# Side-chain swaps in a minibinder against actinodefensin-associated protein B

The target is actinodefensin-associated protein B from Actinomycetes, possibly a single domain of it, and the binder is a 94-residue minibinder.

Target sequence: MTGGPVSRPAGSPLRLAPHVTYTSLPHGGGVLVNGVTLEVAECGEYHSRIIDRLLVRGMPDPQDIPAARAVCEELIHGGWLTVSLPDL

Starting binder: MRRRRRDSMFFRFNLRPFLIRLFDFAPYYEGDDGVLRAIEAIVRDYSKEEAEDLLVILRVLLDEADNAPPEERPEIRRQLEEAIEALERRIEAL

The two are predicted to dock like this:
């Protein structure tokens, strides 16, 4: 019943880009900080929760899938997240 | 025009202008406590919550300072530690 390995979804794992740190804020929300460019992206509590799920579990809660897709697109486009892609 | 609402997913800003104000405006305040006075001026109108959020961001920068070139690392770390201490003192007063 238990003791099996933690399953991860098939597909591309998300990772923070080099020199990018994600941190939750004490009063709700979170920030991504790039230590090289000094850029910050701050978001509210809802999107911070989604980011946390993506980084820790590799997938959002089911009810958050559309919002998580939008977050991923925004953060990948902005250079905050990377997707590990196999070479073809 | 209204494609992305201003309060949608992310508010973006750069910390370089903040650090410039913090470390290059210190001479505007006399004495060796320029960074302390600069922090107090910058956060004068912050709520306690805003100041506490800034404190977290400064601590992240301090951790990133460990990746700075070895010759710059002690000065960067010292400056951030002074800023953090001053901000902690200001937060206690709020």
């Amino acid at each position: 019943m238990t003791g099996g390995p933690v399953s991860r979804p098939a597909g591309s794992p998300l990772r923070l880009a080099p020199h990018v740190t994600y941190t939750s804020l004490p009063h709700g929300g979170g920030v991504l900080v790039n230590g090289v460019t000094l850029e910050v992206a701050e978001c509210g509590e809802y999107h911070s929760r989604i980011i946390d799920r993506l980084l820790v579990r590799g997938m959002p809660d089911p009810q958050d899938i559309p919002a998580a897709r939008a977050v991923c697109e925004e953060l990948i486009h902005g250079g905050w997240l990377t997707v590990s892609l196999p070479d073809l | 025009m209204r494609r992305r609402r201003r309060d949608s997913m992310f508010f973006r800003f750069n910390l370089r202008p903040f650090l410039i104000r913090l470390f290059d405006f210190a001479p505007y305040y006399e004495g060796d406590d320029g960074v302390l006075r600069a922090i107090e001026a910058i956060v004068r109108d912050y709520s306690k919550e805003e100041a506490e959020d800034l404190l977290v961001i400064l601590r992240v920068l301090l951790d990133e300072a460990d990746n700075a070139p070895p010759e710059e690392r002690p000065e960067i770390r010292r400056q951030l530690e002074e800023a953090i201490e001053a901000l902690e003192r200001r937060i206690e007063a709020l």

In the starting design, the binder's short strand pairs with the target's strand through backbone hydrogen bonds from Phe11 to Glu42 and from Phe13 to Val40. In the preceding loop, binder Met9 and Phe10 reach the target's helices. The binder's third helix crosses the target's sheet, running from His27 over Leu25 and Val33 to Thr21.

All structures and effects on binding described here come from computational prediction, and none has been measured. Each mutant is compared with the baseline, the best design so far, and replaces it only if predicted to bind better.

## V60W

V60W is predicted to impair binding severely. Binder Val60, in the third helix, rests against target Thr21, Thr23 and Val33. With tryptophan there, the complex cannot be modelled reliably, possibly because the indole is too large to fit between helix and sheet.

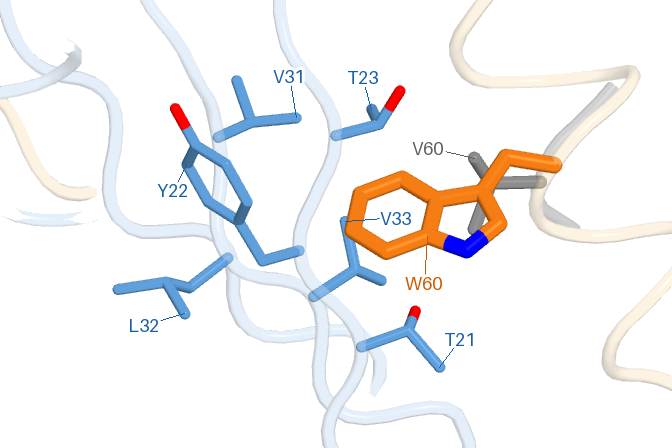
V60W near target Thr21, Thr23 and Val33, with the old side chain gray, the new one orange and target residues blue. In every panel, a dashed line is a polar contact in that particular model; the description keeps to bonds found in a majority of the models.

## R16W

Predicted binding is weaker with R16W. Binder Arg16, in the first helix, lies against target Leu38. Tryptophan keeps that contact but adds no new partner, while binder Glu64 loses its hydrogen bond to target Thr21. A larger nonpolar surface seems to offer little here.

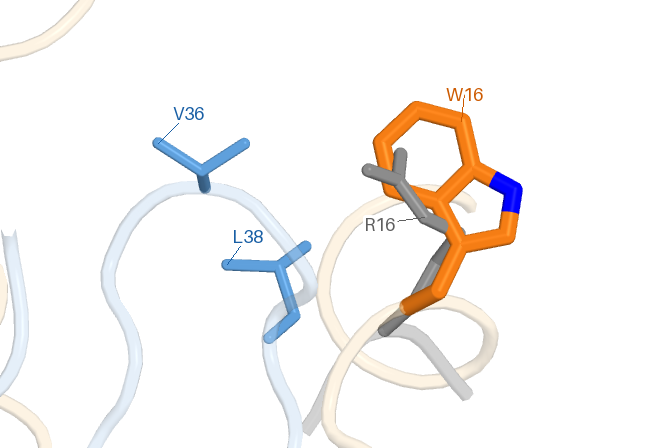
R16W with target Val36 and Leu38.

## F10I

F10I is computed to be unfavorable. Binder Phe10 sits between the target's strand and helices, among Ala41, Cys43, Ile51, Glu74 and Leu75. Isoleucine retains only Ala41 and Glu74, and the pose shifts. Binder Arg12 loses its salt bridge to target Glu74, although Arg16 gains one to target Glu39. The shorter side chain probably cannot fill this largely hydrophobic pocket.

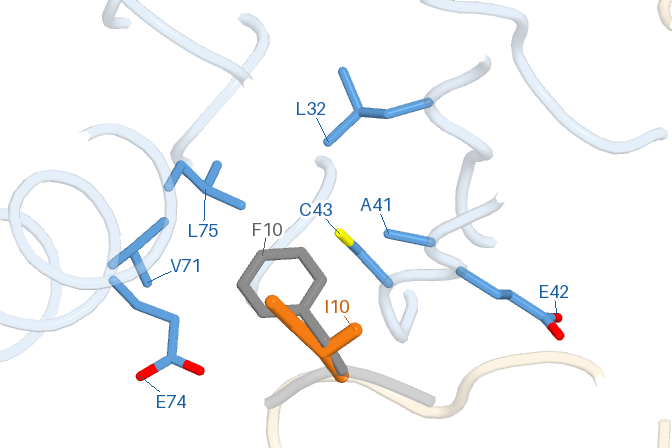
F10I with target Ala41, Cys43, Glu74 and Leu75.

## M9S

M9S is expected to reduce affinity. The binder's Met9 extends across target His47, Ala70, Val71 and Glu74, whereas serine only grazes His47. Binder Asn14 also loses its hydrogen bond to the target's Thr37 backbone. The long, flexible methionine likely covers helical surface that a small polar residue leaves bare.

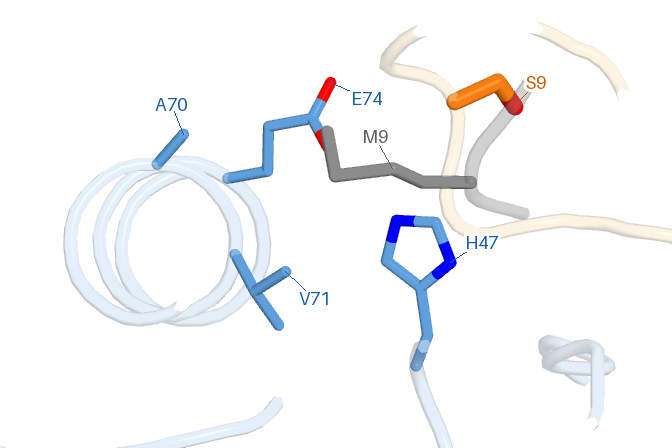
M9S with target His47, Ala70, Val71 and Glu74.

## R16Y

R16Y is predicted to impair binding. Tyrosine gives up the binder arginine's contact with target Leu38 and finds no lasting replacement. The salt bridge from binder Arg12 to target Glu74 and the hydrogen bond from binder Asn14 to target Thr37 also disappear. As with tryptophan, a rigid ring seems less suitable here than a flexible chain.

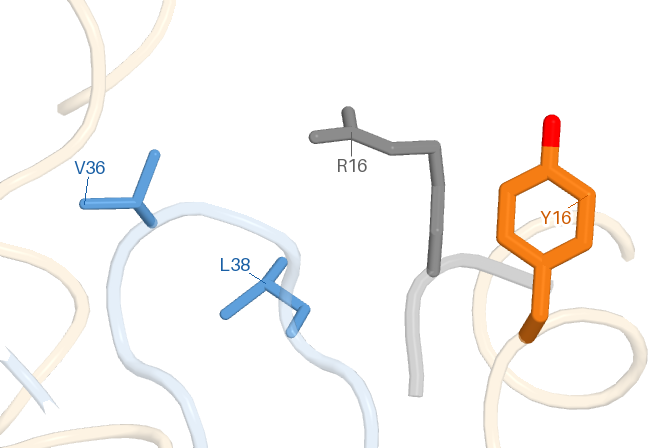
R16Y with target Val36 and Leu38.

## N67H

N67H is expected to enhance affinity, and this mutant becomes the baseline. Binder Asn67, at the end of the third helix, has no consistent partner on the target. Histidine reaches the target's loop residue His19, plausibly extending the interface with a ring that can both stack and form hydrogen bonds.

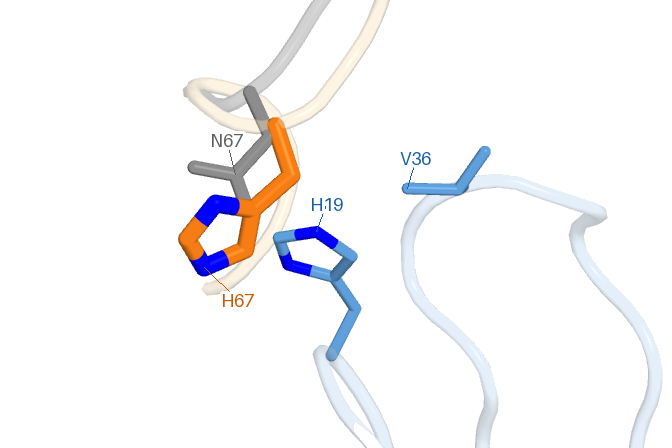
N67H with target His19 and Val36, the old binder laid onto the new pose.

## A68V

Predicted binding is much stronger with A68V, which joins N67H in the baseline. In the loop after the binder's third helix, Ala68 makes no sustained contact, but valine reaches target Leu38. Binder Leu15 also moves from target Val40 onto Leu38, and binder Arg16 gains a hydrogen bond to the target's Thr37 backbone. Enclosing Leu38 in nonpolar side chains probably outweighs the contacts that binder Val60 and Glu64 lose with target Thr21.

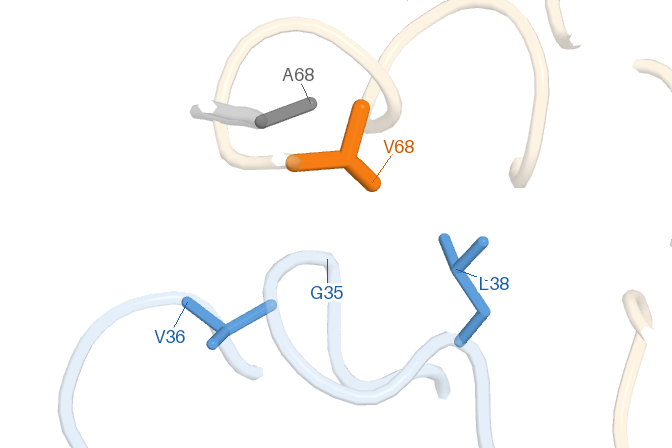
A68V with target Gly35, Val36 and Leu38.

## F11V

F11V is computed to be strongly unfavorable. Like phenylalanine, valine at this position in the binder's strand makes a backbone hydrogen bond to target Glu42. Elsewhere, binder Arg16 loses its bond to target Thr37, and binder Asp53 leaves target Pro26. These modest changes do not readily explain so large an effect.

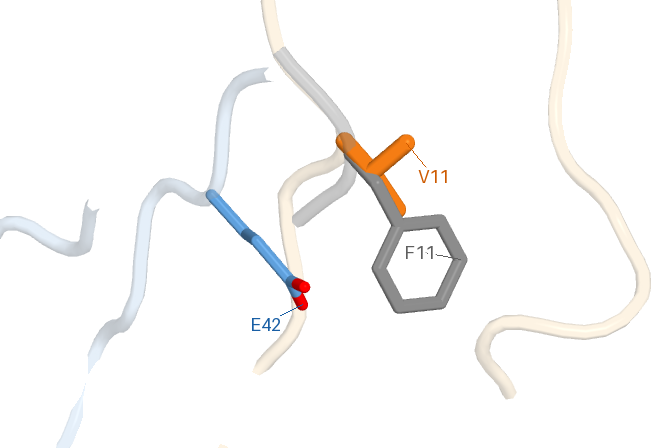
F11V with target Glu42.

## E49A/D53H

Together, E49A and D53H are expected to reduce affinity. Both lie in the binder's third helix. Ala49 still touches target His27, and His53 keeps the aspartate's contacts with target Leu25, Pro26 and His27, including the hydrogen bond to the His27 backbone. Removing the negative charge near target Glu42 might seem helpful, but binder Leu15 slips off target Leu38 and binder Arg16 loses its bond to target Thr37. This mutant alone cannot separate the swaps.

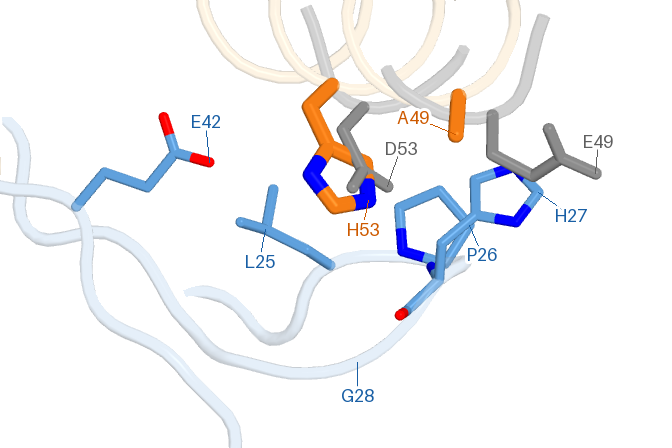
E49A/D53H with target Leu25, Pro26, His27 and Glu42.

## F11V/F13W

F11V/F13W is predicted to improve binding, and both swaps enter the baseline. The strand pairing persists, and binder Trp13 lies against target Val40 as phenylalanine does. It also forms a hydrogen bond to target Glu42, presumably through the indole NH that phenylalanine lacks, while binder Ile57 gains contact with Glu42. Since F11V alone is strongly unfavorable in the predictions, the gain points to Trp13, at least alongside Val11.

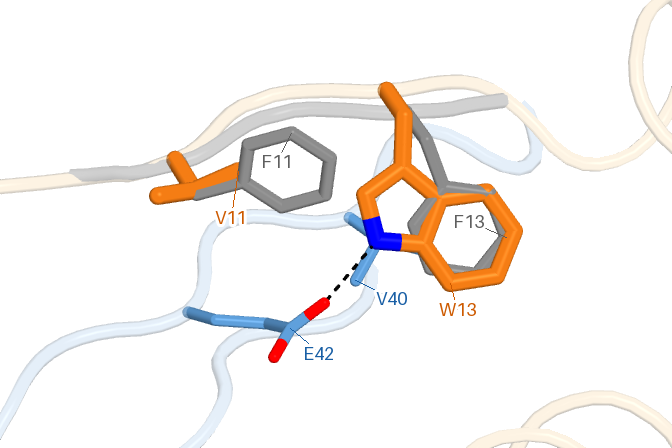
F11V/F13W with target Val40 and Glu42.

## R4E/F10K

Predicted binding is weaker with R4E/F10K. Binder position 4 stays clear of the target with either charge. Lys10 abandons the phenylalanine's pocket and only brushes target Glu42, while binder Met9 shifts from target Ala70 and Val71 toward Ala41 and Leu75. The cost of burying a charge makes F10K the likelier cause, consistent with F10I, although it is not tested alone.

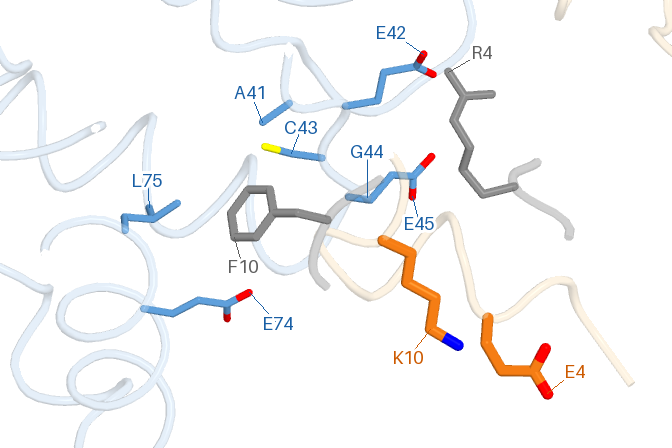
R4E/F10K with target Ala41, Glu42, Cys43, Glu74 and Leu75.

## L15F/E49L

L15F/E49L is expected to reduce affinity sharply. Binder Phe15 retains the backbone hydrogen bond to target Leu38, but its side chain meets Val40 instead of Leu38. Binder Leu49 leaves target His27 for Glu42, and the hydrogen bond from binder Trp13 to Glu42 is lost. Either a loosened cluster around Leu38 or a nonpolar group beside the glutamate could be responsible.

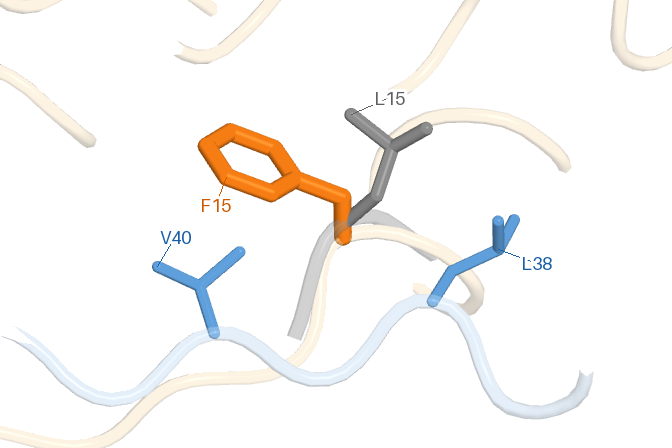
L15F with target Leu38 and Val40.

## V68L

V68L leaves predicted binding about the same, so the baseline keeps valine. Leucine also touches target Leu38, though binder Ile76 loses that residue and binder His67 loses target Gly35 and Val36. The position apparently accepts either aliphatic side chain, provided it reaches Leu38.

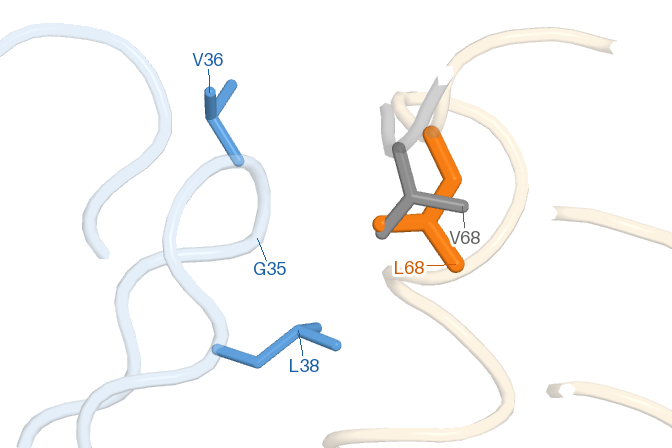
V68L with target Gly35, Val36 and Leu38.

## E49L/E64L

The pair E49L/E64L is computed to be highly unfavorable. Binder Leu49 again moves from target His27 to Glu42. Farther along the helix, Leu64 trades the glutamate's contact with target Thr21 for Val33 and Gly35, and binder Val60 shifts from target Thr23 to Thr21. E49L is now common to two large predicted losses, which makes it suspect without proving it the cause.

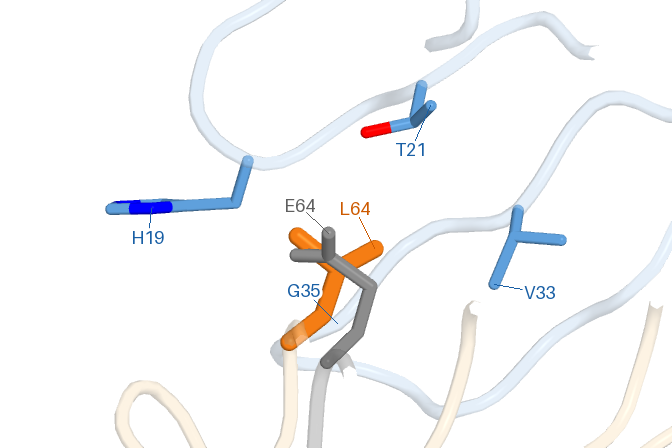
E64L with target His19, Thr21, Val33 and Gly35.

## H67F

H67F is predicted to impair binding. In the current baseline, binder His67 forms a hydrogen bond to target His19 and touches Gly35 and Val36. Phenylalanine loses His19, lying against Val36 and Leu38 with a backbone hydrogen bond to Gly35. Binder Asp53 also parts from target His27. A polar ring that reaches His19 seems more useful here than added hydrophobic surface.

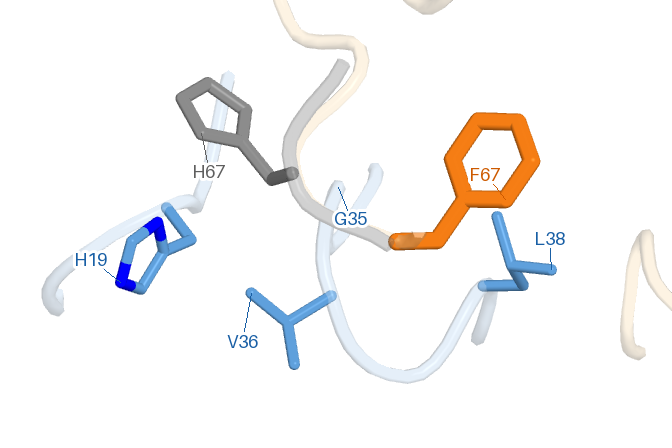
H67F with target His19, Gly35, Val36 and Leu38.

## E49A

On its own, E49A is computed to be roughly neutral and is not carried forward. Alanine maintains the contact with target His27, and binder Arg12 regains its salt bridge to target Glu74. The charge at position 49 therefore seems dispensable. This points to D53H as the cause of the predicted loss in E49A/D53H, although the baseline has since changed.

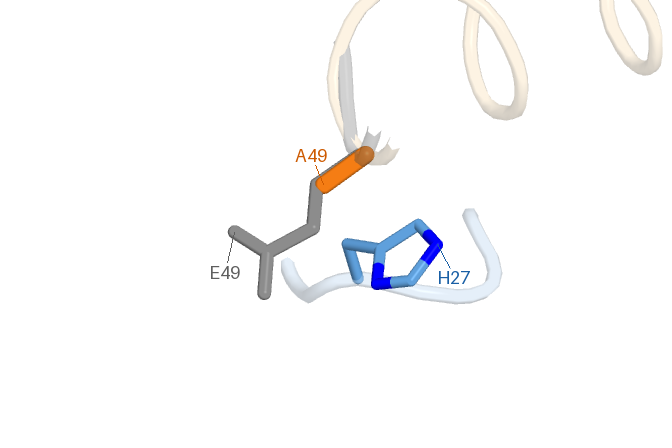
E49A with target His27.

## L15V/D53L

Predicted binding is far weaker with L15V/D53L. Binder Val15 keeps the backbone bond to target Leu38 but loses the side-chain contact. Binder Leu53 touches target Leu25, Val31 and Glu42 and no longer forms a hydrogen bond to the His27 backbone. Binder Glu49 and Glu52 lose His27 too. Separate parts of the interface appear to loosen, so neither swap can be singled out.

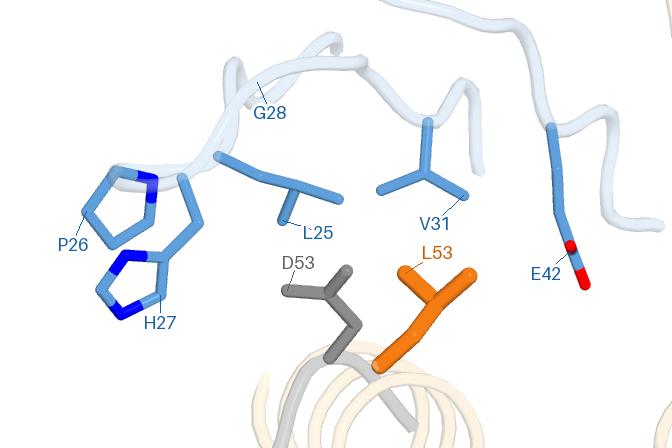
D53L with target Leu25, Pro26, His27, Val31 and Glu42.

## D53Y/V56I

D53Y/V56I is expected to reduce affinity greatly. Binder Tyr53 stays against target Leu25 but forms its hydrogen bond with Glu42 instead of His27. Binder Ile56 keeps target Pro26 and exchanges Leu25 for Thr23, while binder Ile57 loses target Leu25 and Val40. The added bulk may disturb how the helix sits on the sheet, though each swap's share is unknown.

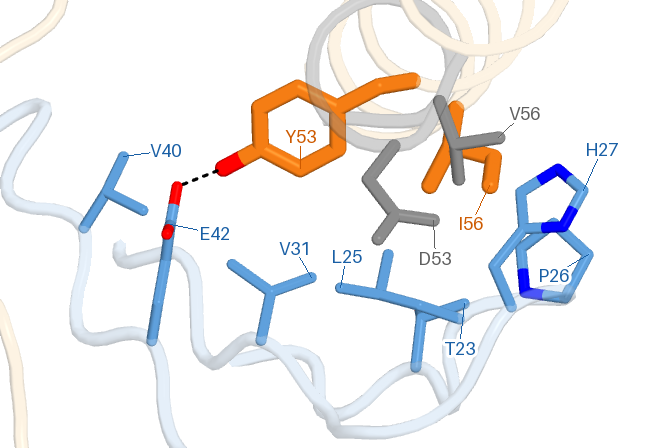
D53Y/V56I with target Thr23, Leu25, Pro26, His27 and Glu42.

## The design with F11V/F13W/N67H/A68V

The best design overall carries these four swaps. Its interface is modelled with confidence, and its predicted binding is much stronger than that of the starting design.

Final binder: MRRRRRDSMFVRWNLRPFLIRLFDFAPYYEGDDGVLRAIEAIVRDYSKEEAEDLLVILRVLLDEADHVPPEERPEIRRQLEEAIEALERRIEAL

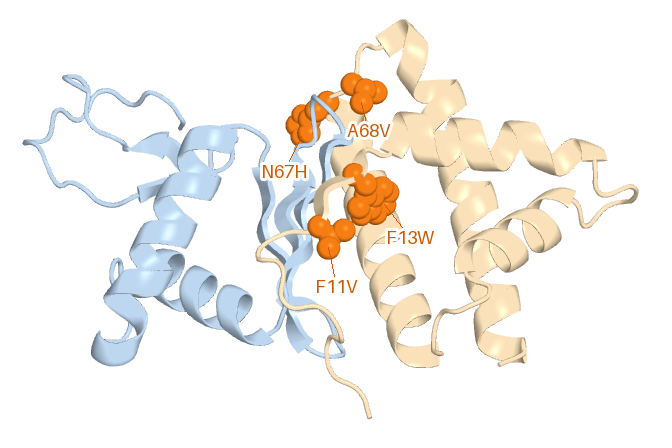
The final complex, with the target pale blue, the binder pale orange and the side chains that differ from the start as orange spheres.

## What the target wants from a binder

The predictions favor a binder strand paired with target Val40 and Glu42, preceded by large hydrophobic side chains: Met9 against the target's helices and Phe10 in the pocket lined by Ala41, Cys43, Ile51 and Leu75. Shortening either is predicted to weaken binding, and a charge at position 10 looks unsuitable. Position 13 favors tryptophan, which can donate a hydrogen bond to target Glu42. Val11 is supported only in its company.

Around target Leu38, the predictions favor valine or leucine at binder position 68, with Leu15 retained and Arg16 preferred to an aromatic residue. Histidine at position 67, reaching target His19, fares better than asparagine or phenylalanine.

Along the third helix, the modelled interface favors compact side chains against the target's sheet, notably Val60, where tryptophan should be avoided. Asp53 is best left beside the target's His27 loop, since every mutant replacing it has weaker predicted binding, although each carries a second swap. Position 49 accepts glutamate or alanine. Leucine at 49 or 64 and isoleucine at 56 warrant caution, as they appear only in pairs computed to be unfavorable.